# Shaping a nanobody against a DUF4440 protein

The target is a DUF4440 domain-containing protein from Trichococcus ilyis, and the sequence here may represent just one domain of it.

Target sequence: MILQVYRKYHEYMVEKNTLALSVLLDDAFELVHMTGYAQTKNEWLDQIDAEAMRYYSSAEKDVTVSGRNDTATITGRNLVDARINGYRNTWRLQLEMEFLKRNGIWTIIYATASAY

The site lies mostly on strands, with a helix and loops at its margins. It mixes acidic side chains (E30, E43, E96, E98) with nonpolar and aromatic ones (V32, Y37, A38, L100, I109, Y110).

The binder is a 126-residue nanobody. Starting sequence: QVQLQESGGGLVQAGGSLRLSCAASERLDSFKAVGWFRQGPGKEREFAAAIRRLGGFTYYADSVKGRFTISRDNDKNTVYLQMNSLKPDDTAVYYCAAVGKGGVMYRGDENNYAYWGQGTQVTVSS

Residues are numbered sequentially along each chain, without an antibody numbering scheme. All structures and binding effects here are computed predictions, not experimental findings. Every mutation is in the binder, and each step is made on the current lead, the best design so far.

## Step 1: K32L and L54M

Status of K32L with L54M: predicted affinity is greatly diminished versus the starting design. In CDR1, K32 forms a salt bridge with target E30, while L54 in CDR2 rests against target L100 and I109. The variant cannot be placed reliably on the target. Leucine removes a charge and methionine reshapes a nonpolar contact, but their effects cannot be separated.

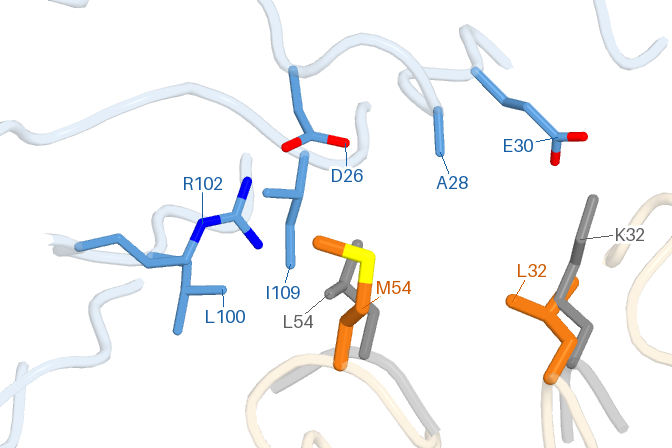
K32L and L54M near target E30, L100 and I109, with old side chains in gray, new ones in orange and target residues in blue. In every panel, a dashed line is a polar contact in that particular model; the text counts only contacts that most of the models share.

## Step 2: Y59M

From what the model says, Y59M likely diminishes binding. The CDR2 tyrosine lies against target E98 and hydrogen-bonds to it. With methionine, no dependable binding geometry emerges, plausibly because it offers neither the ring nor the hydroxyl.

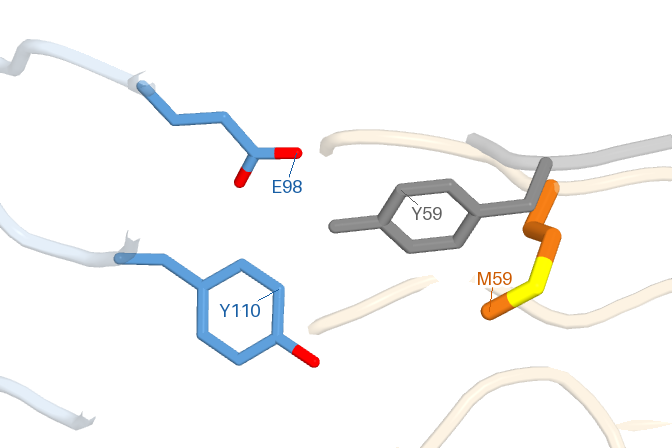
Y59M beside target E98 and Y110.

## Step 3: Y106F and R107L

For the Y106F and R107L variant, predicted affinity falls steeply. In CDR3, Y106 touches target V32 and T112, and R107 pairs with target E96. The variant's position on the target is uncertain. Losing the charge opposite E96 is a reasonable suspect, although the tyrosine hydroxyl disappears at the same time.

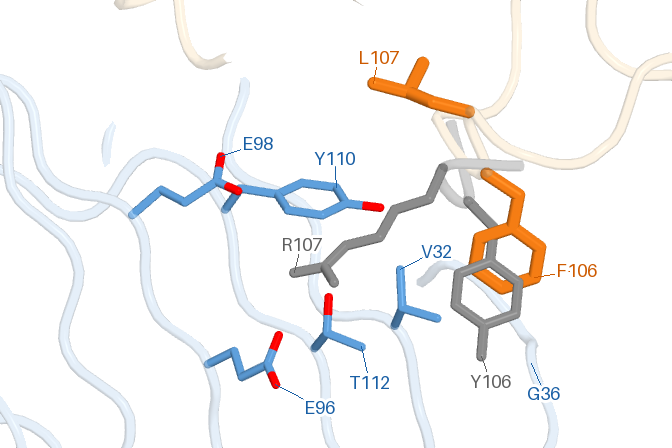
Y106F and R107L with target V32, E96 and T112.

## Step 4: R107Y

Status of R107Y: modelled affinity drops far below that of the current lead. Tyrosine cannot reproduce the salt bridge to target E96, and again the complex is poorly defined. This mutation isolates position 107, and together with step 3 it suggests that arginine's charge matters here.

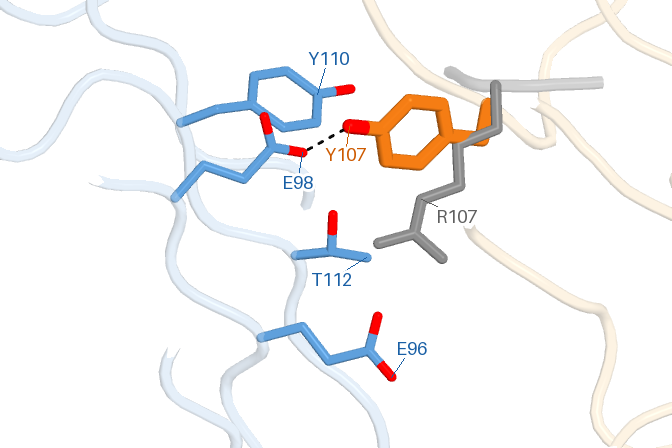
R107Y near target E96, E98 and Y110.

## Step 5: M105F and Y106N

From what the model says, M105F with Y106N likely enhances binding, and the pair becomes the current lead. In CDR3, M105 makes a backbone hydrogen bond to target Y110. F105 keeps it, adds another to target E30, and lies against Y110. N106 gives up the tyrosine's contact with target T112, stays against V32, and hydrogen-bonds to the backbone of G36.

An aromatic neighbour suits a tyrosine, and a small amide suits an exposed backbone. Either mutation, or both, could account for the gain.

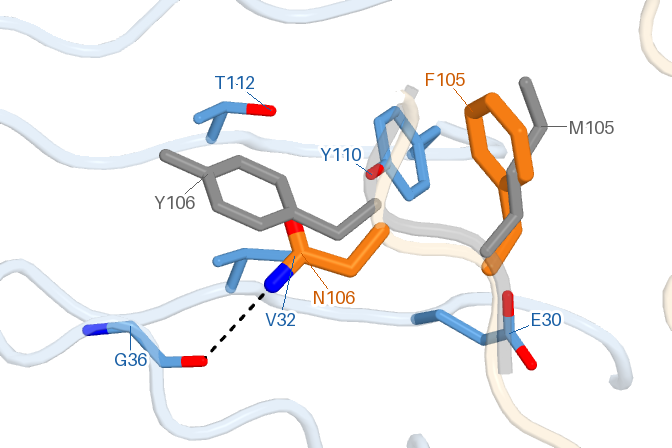
M105F and Y106N with target E30, V32, G36 and Y110.

## Step 6: K32S and F57Y

For the K32S and F57Y variant, expected affinity falls sharply. The lead's K32 pairs with target E30, and F57 in CDR2 nestles among target T71, A72, E98 and I109. The model finds no trustworthy arrangement for the variant. Serine is short and uncharged, and tyrosine's hydroxyl may fit poorly, so either could be responsible.

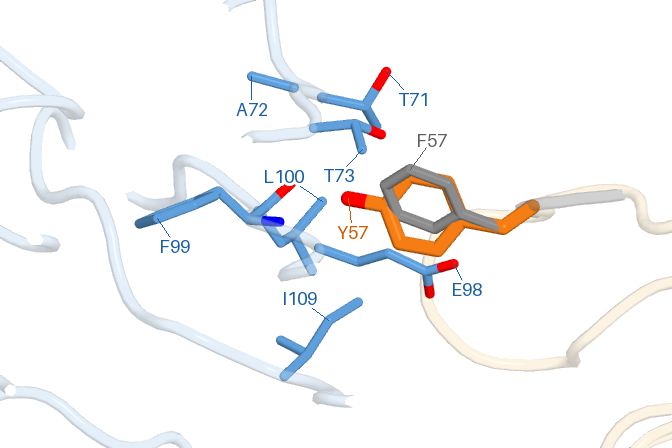
F57Y, with the variant laid onto the earlier design's pose, near target T71, A72, E98 and I109.

## Step 7: V104K

Status of V104K: predicted affinity improves, and this mutation joins the current lead. The CDR3 valine simply touches target E30 and A38. Lysine stays against A38, hydrogen-bonds to its backbone, and forms a salt bridge with E43 on the target helix. Its length and charge appear to recruit a partner that valine cannot use.

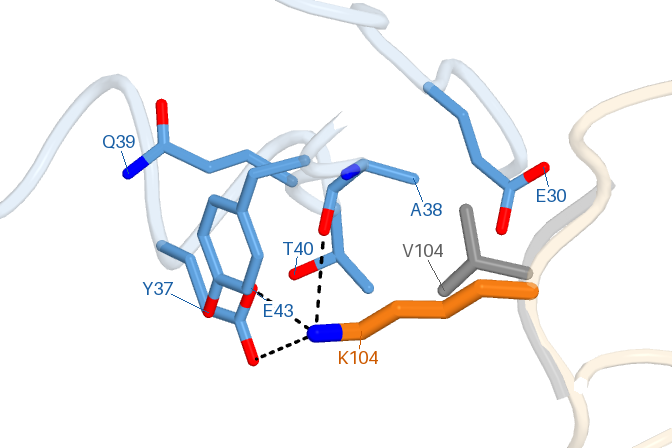
V104K with target E30, A38 and E43.

## Step 8: F105P

From what the model says, F105P likely weakens binding severely. Proline retains the backbone hydrogen bond to target Y110, but loses the one to E30 and the ring's contact with Y110. Binder N106 also lets go of target V32 and G36, and binder K32 no longer nestles against E30. A new salt bridge from binder R107 to target E98 does not compensate. Proline has no backbone NH and restricts the chain, which may distort CDR3.

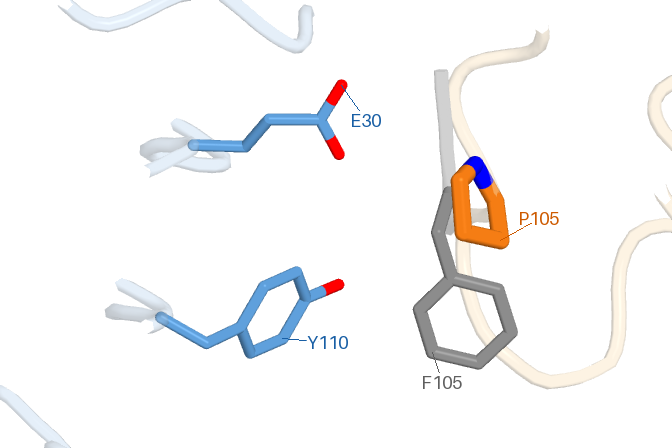
F105P beside target E30 and Y110.

## Step 9: K104A

For the K104A variant, computed affinity falls relative to the current lead. Alanine only grazes target E30 and A38, losing both the hydrogen bond to A38's backbone and the salt bridge with E43. This supports the inference that position 104 benefits from reach and positive charge.

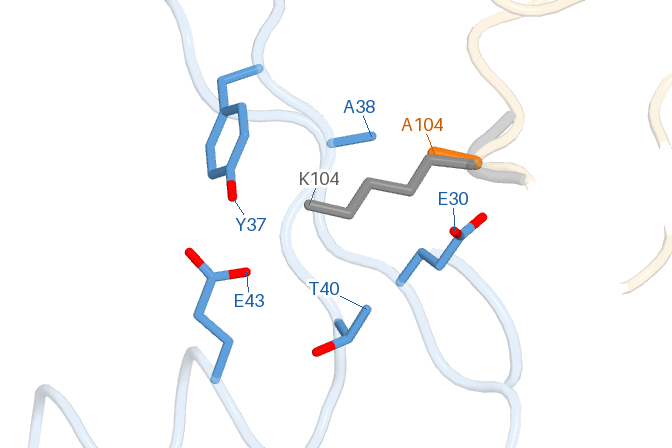
K104A near target E30, A38 and E43.

## Step 10: Y59V

Status of Y59V: predicted affinity is diminished. Where tyrosine leans on target E98 and hydrogen-bonds to it, valine makes no lasting contact. Elsewhere, binder K104 takes over close contact with target E30 from binder K32. Both methionine and valine fall short, suggesting that nonpolar bulk cannot replace tyrosine's ring and hydroxyl.

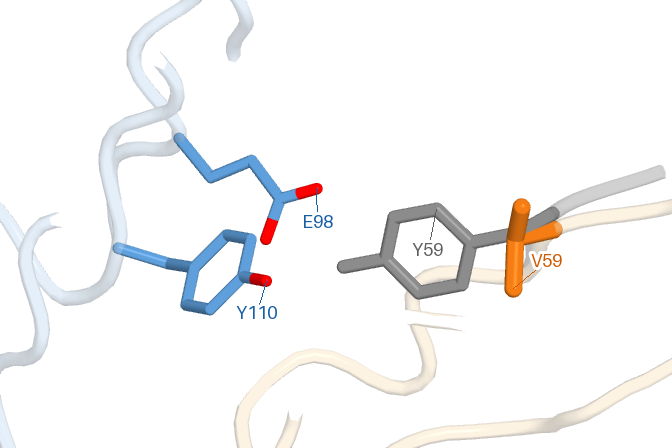
Y59V beside target E98 and Y110.

## Step 11: F57S

From what the model says, F57S likely reduces binding greatly. Serine gains a hydrogen bond to target E98 but surrenders the phenyl ring's fit against T71, A72, E98 and I109. One polar bond seems a poor exchange for that broad surface.

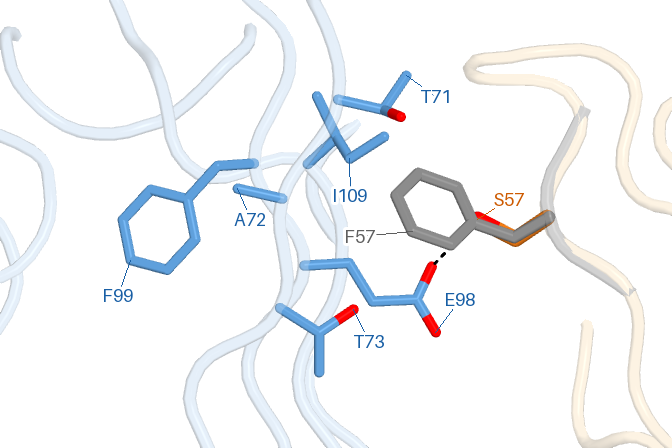
F57S with target T71, A72, E98 and I109.

## Step 12: K104R

For the K104R variant, predicted affinity rises, making it the current lead. Arginine preserves lysine's salt bridge with target E43 and its hydrogen bond to the A38 backbone. It no longer rests on A38, instead lying against target Y37 and hydrogen-bonding to it. The flat guanidinium group, with its several donors, probably serves these partners together better than lysine's single amine.

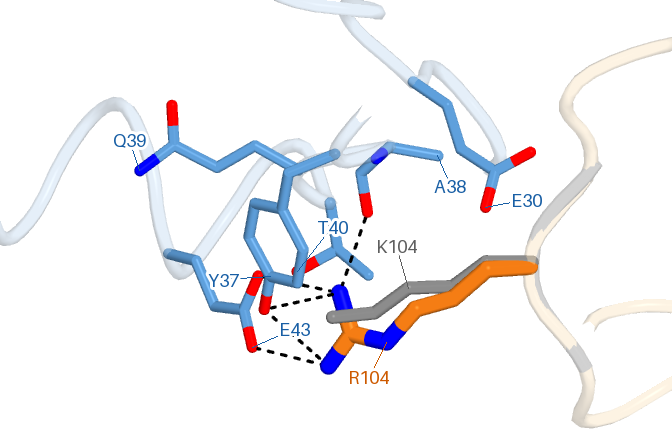
K104R with target Y37, A38 and E43.

## Step 13: R52S

Status of R52S: expected affinity is far below that of the current lead. R52 in CDR2 forms a salt bridge with target E98 and lies against Y110. Serine has neither the charge nor the length for these roles, which may explain why the variant has no well-defined placement.

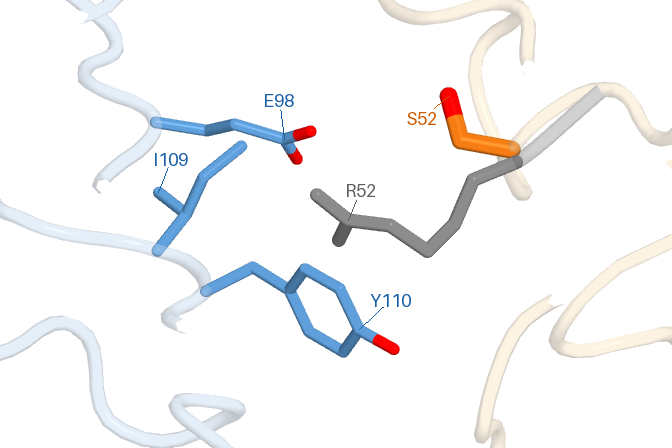
R52S, with the variant laid onto the earlier design's pose, near target E98, I109 and Y110.

## Step 14: R52K and G55P

From what the model says, R52K with G55P likely diminishes binding drastically. In the lead, R52 engages target E98 and Y110, while G55, also in CDR2, only brushes target T71, L100 and I109. How the variant would sit is unresolved. Lysine keeps the charge but changes its geometry, and proline may forbid a turn that glycine allows. The pair cannot tell us whether lysine alone would be tolerated.

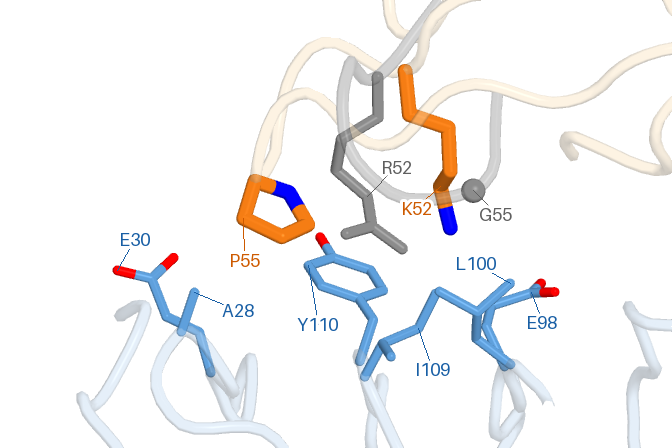
R52K and G55P near target E98, L100, I109 and Y110.

## Step 15: F105Y

For the F105Y variant, modelled affinity falls. Tyrosine keeps phenylalanine's backbone hydrogen bonds to target E30 and Y110, along with its ring contact to Y110. Binder R107 gains a salt bridge with target E98 and touches Y110, while binder K32 loses its close fit against E30. These contacts do not clearly explain the decline.

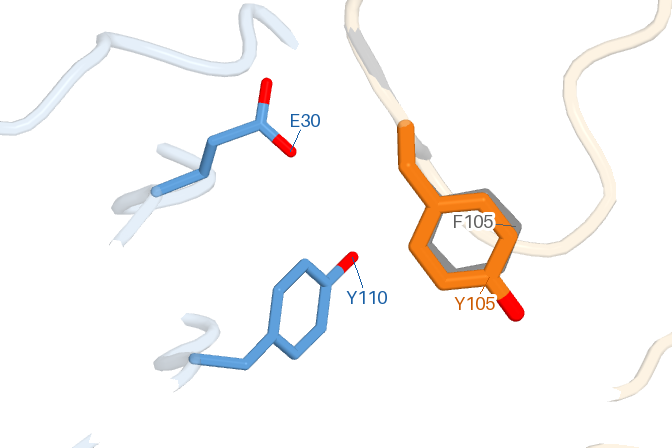
F105Y beside target E30 and Y110.

## Step 16: K32R

Status of K32R: predicted affinity is sharply diminished. Lysine both rests against target E30 and forms a salt bridge with it. Arginine keeps the bridge and adds a hydrogen bond to the backbone of target A28, but loses the close fit. The contacts hardly account for so large a drop, though charge alone seems insufficient here.

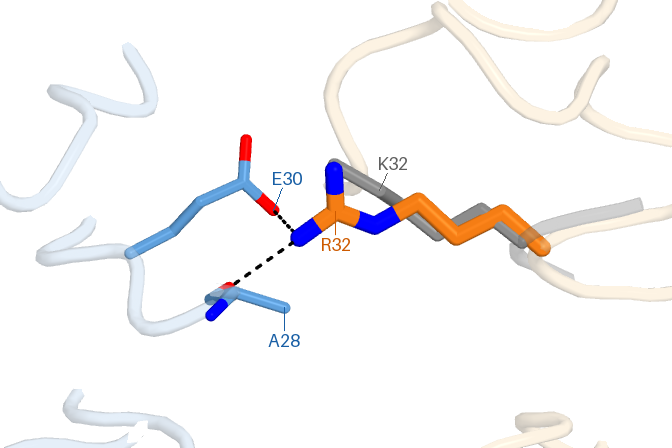
K32R with target A28 and E30.

## What this target wants from a binder

The best design is the lead from step 12, which carries V104R, M105F and Y106N. Its interface is modelled with confidence, and it is predicted to bind far better than the start.

Final sequence: QVQLQESGGGLVQAGGSLRLSCAASERLDSFKAVGWFRQGPGKEREFAAAIRRLGGFTYYADSVKGRFTISRDNDKNTVYLQMNSLKPDDTAVYYCAAVGKGGRFNRGDENNYAYWGQGTQVTVSS

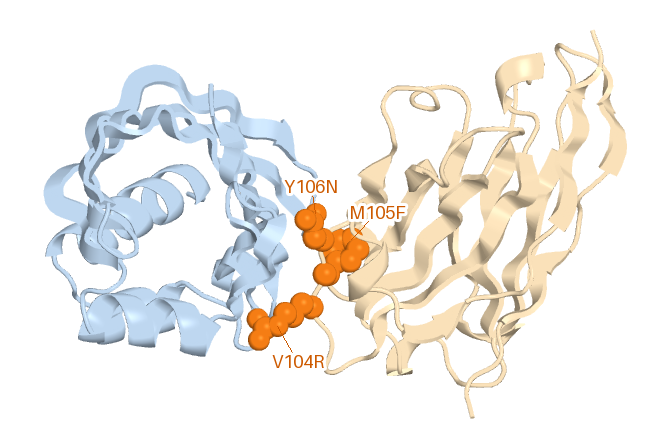
The final complex, with the target in pale blue, the binder in pale orange and side chains that differ from the start as orange spheres.

The predictions favor positive side chains facing the target's glutamates: binder K32 at E30, R52 at E98, R104 at E43 and R107 at E96. Shape matters too, since arginine is preferred at 104 and lysine at 32.

In CDR2, they favor the ring of F57 against target T71, E98 and I109, and Y59 as a hydrogen-bond partner for E98. Binder L54 covers target L100 and I109, though it is never varied alone. In CDR3, they favor F105 against target Y110, with its backbone free to hydrogen-bond, paired with the small, polar N106 beside target V32 and G36.

The predictions argue against removing those positive charges, trading the rings at binder 57 or 59 for non-aromatic side chains, and placing proline at 105. Even the conservative mutations F105Y and K32R lower predicted affinity, so an added contact is no guarantee of a better design.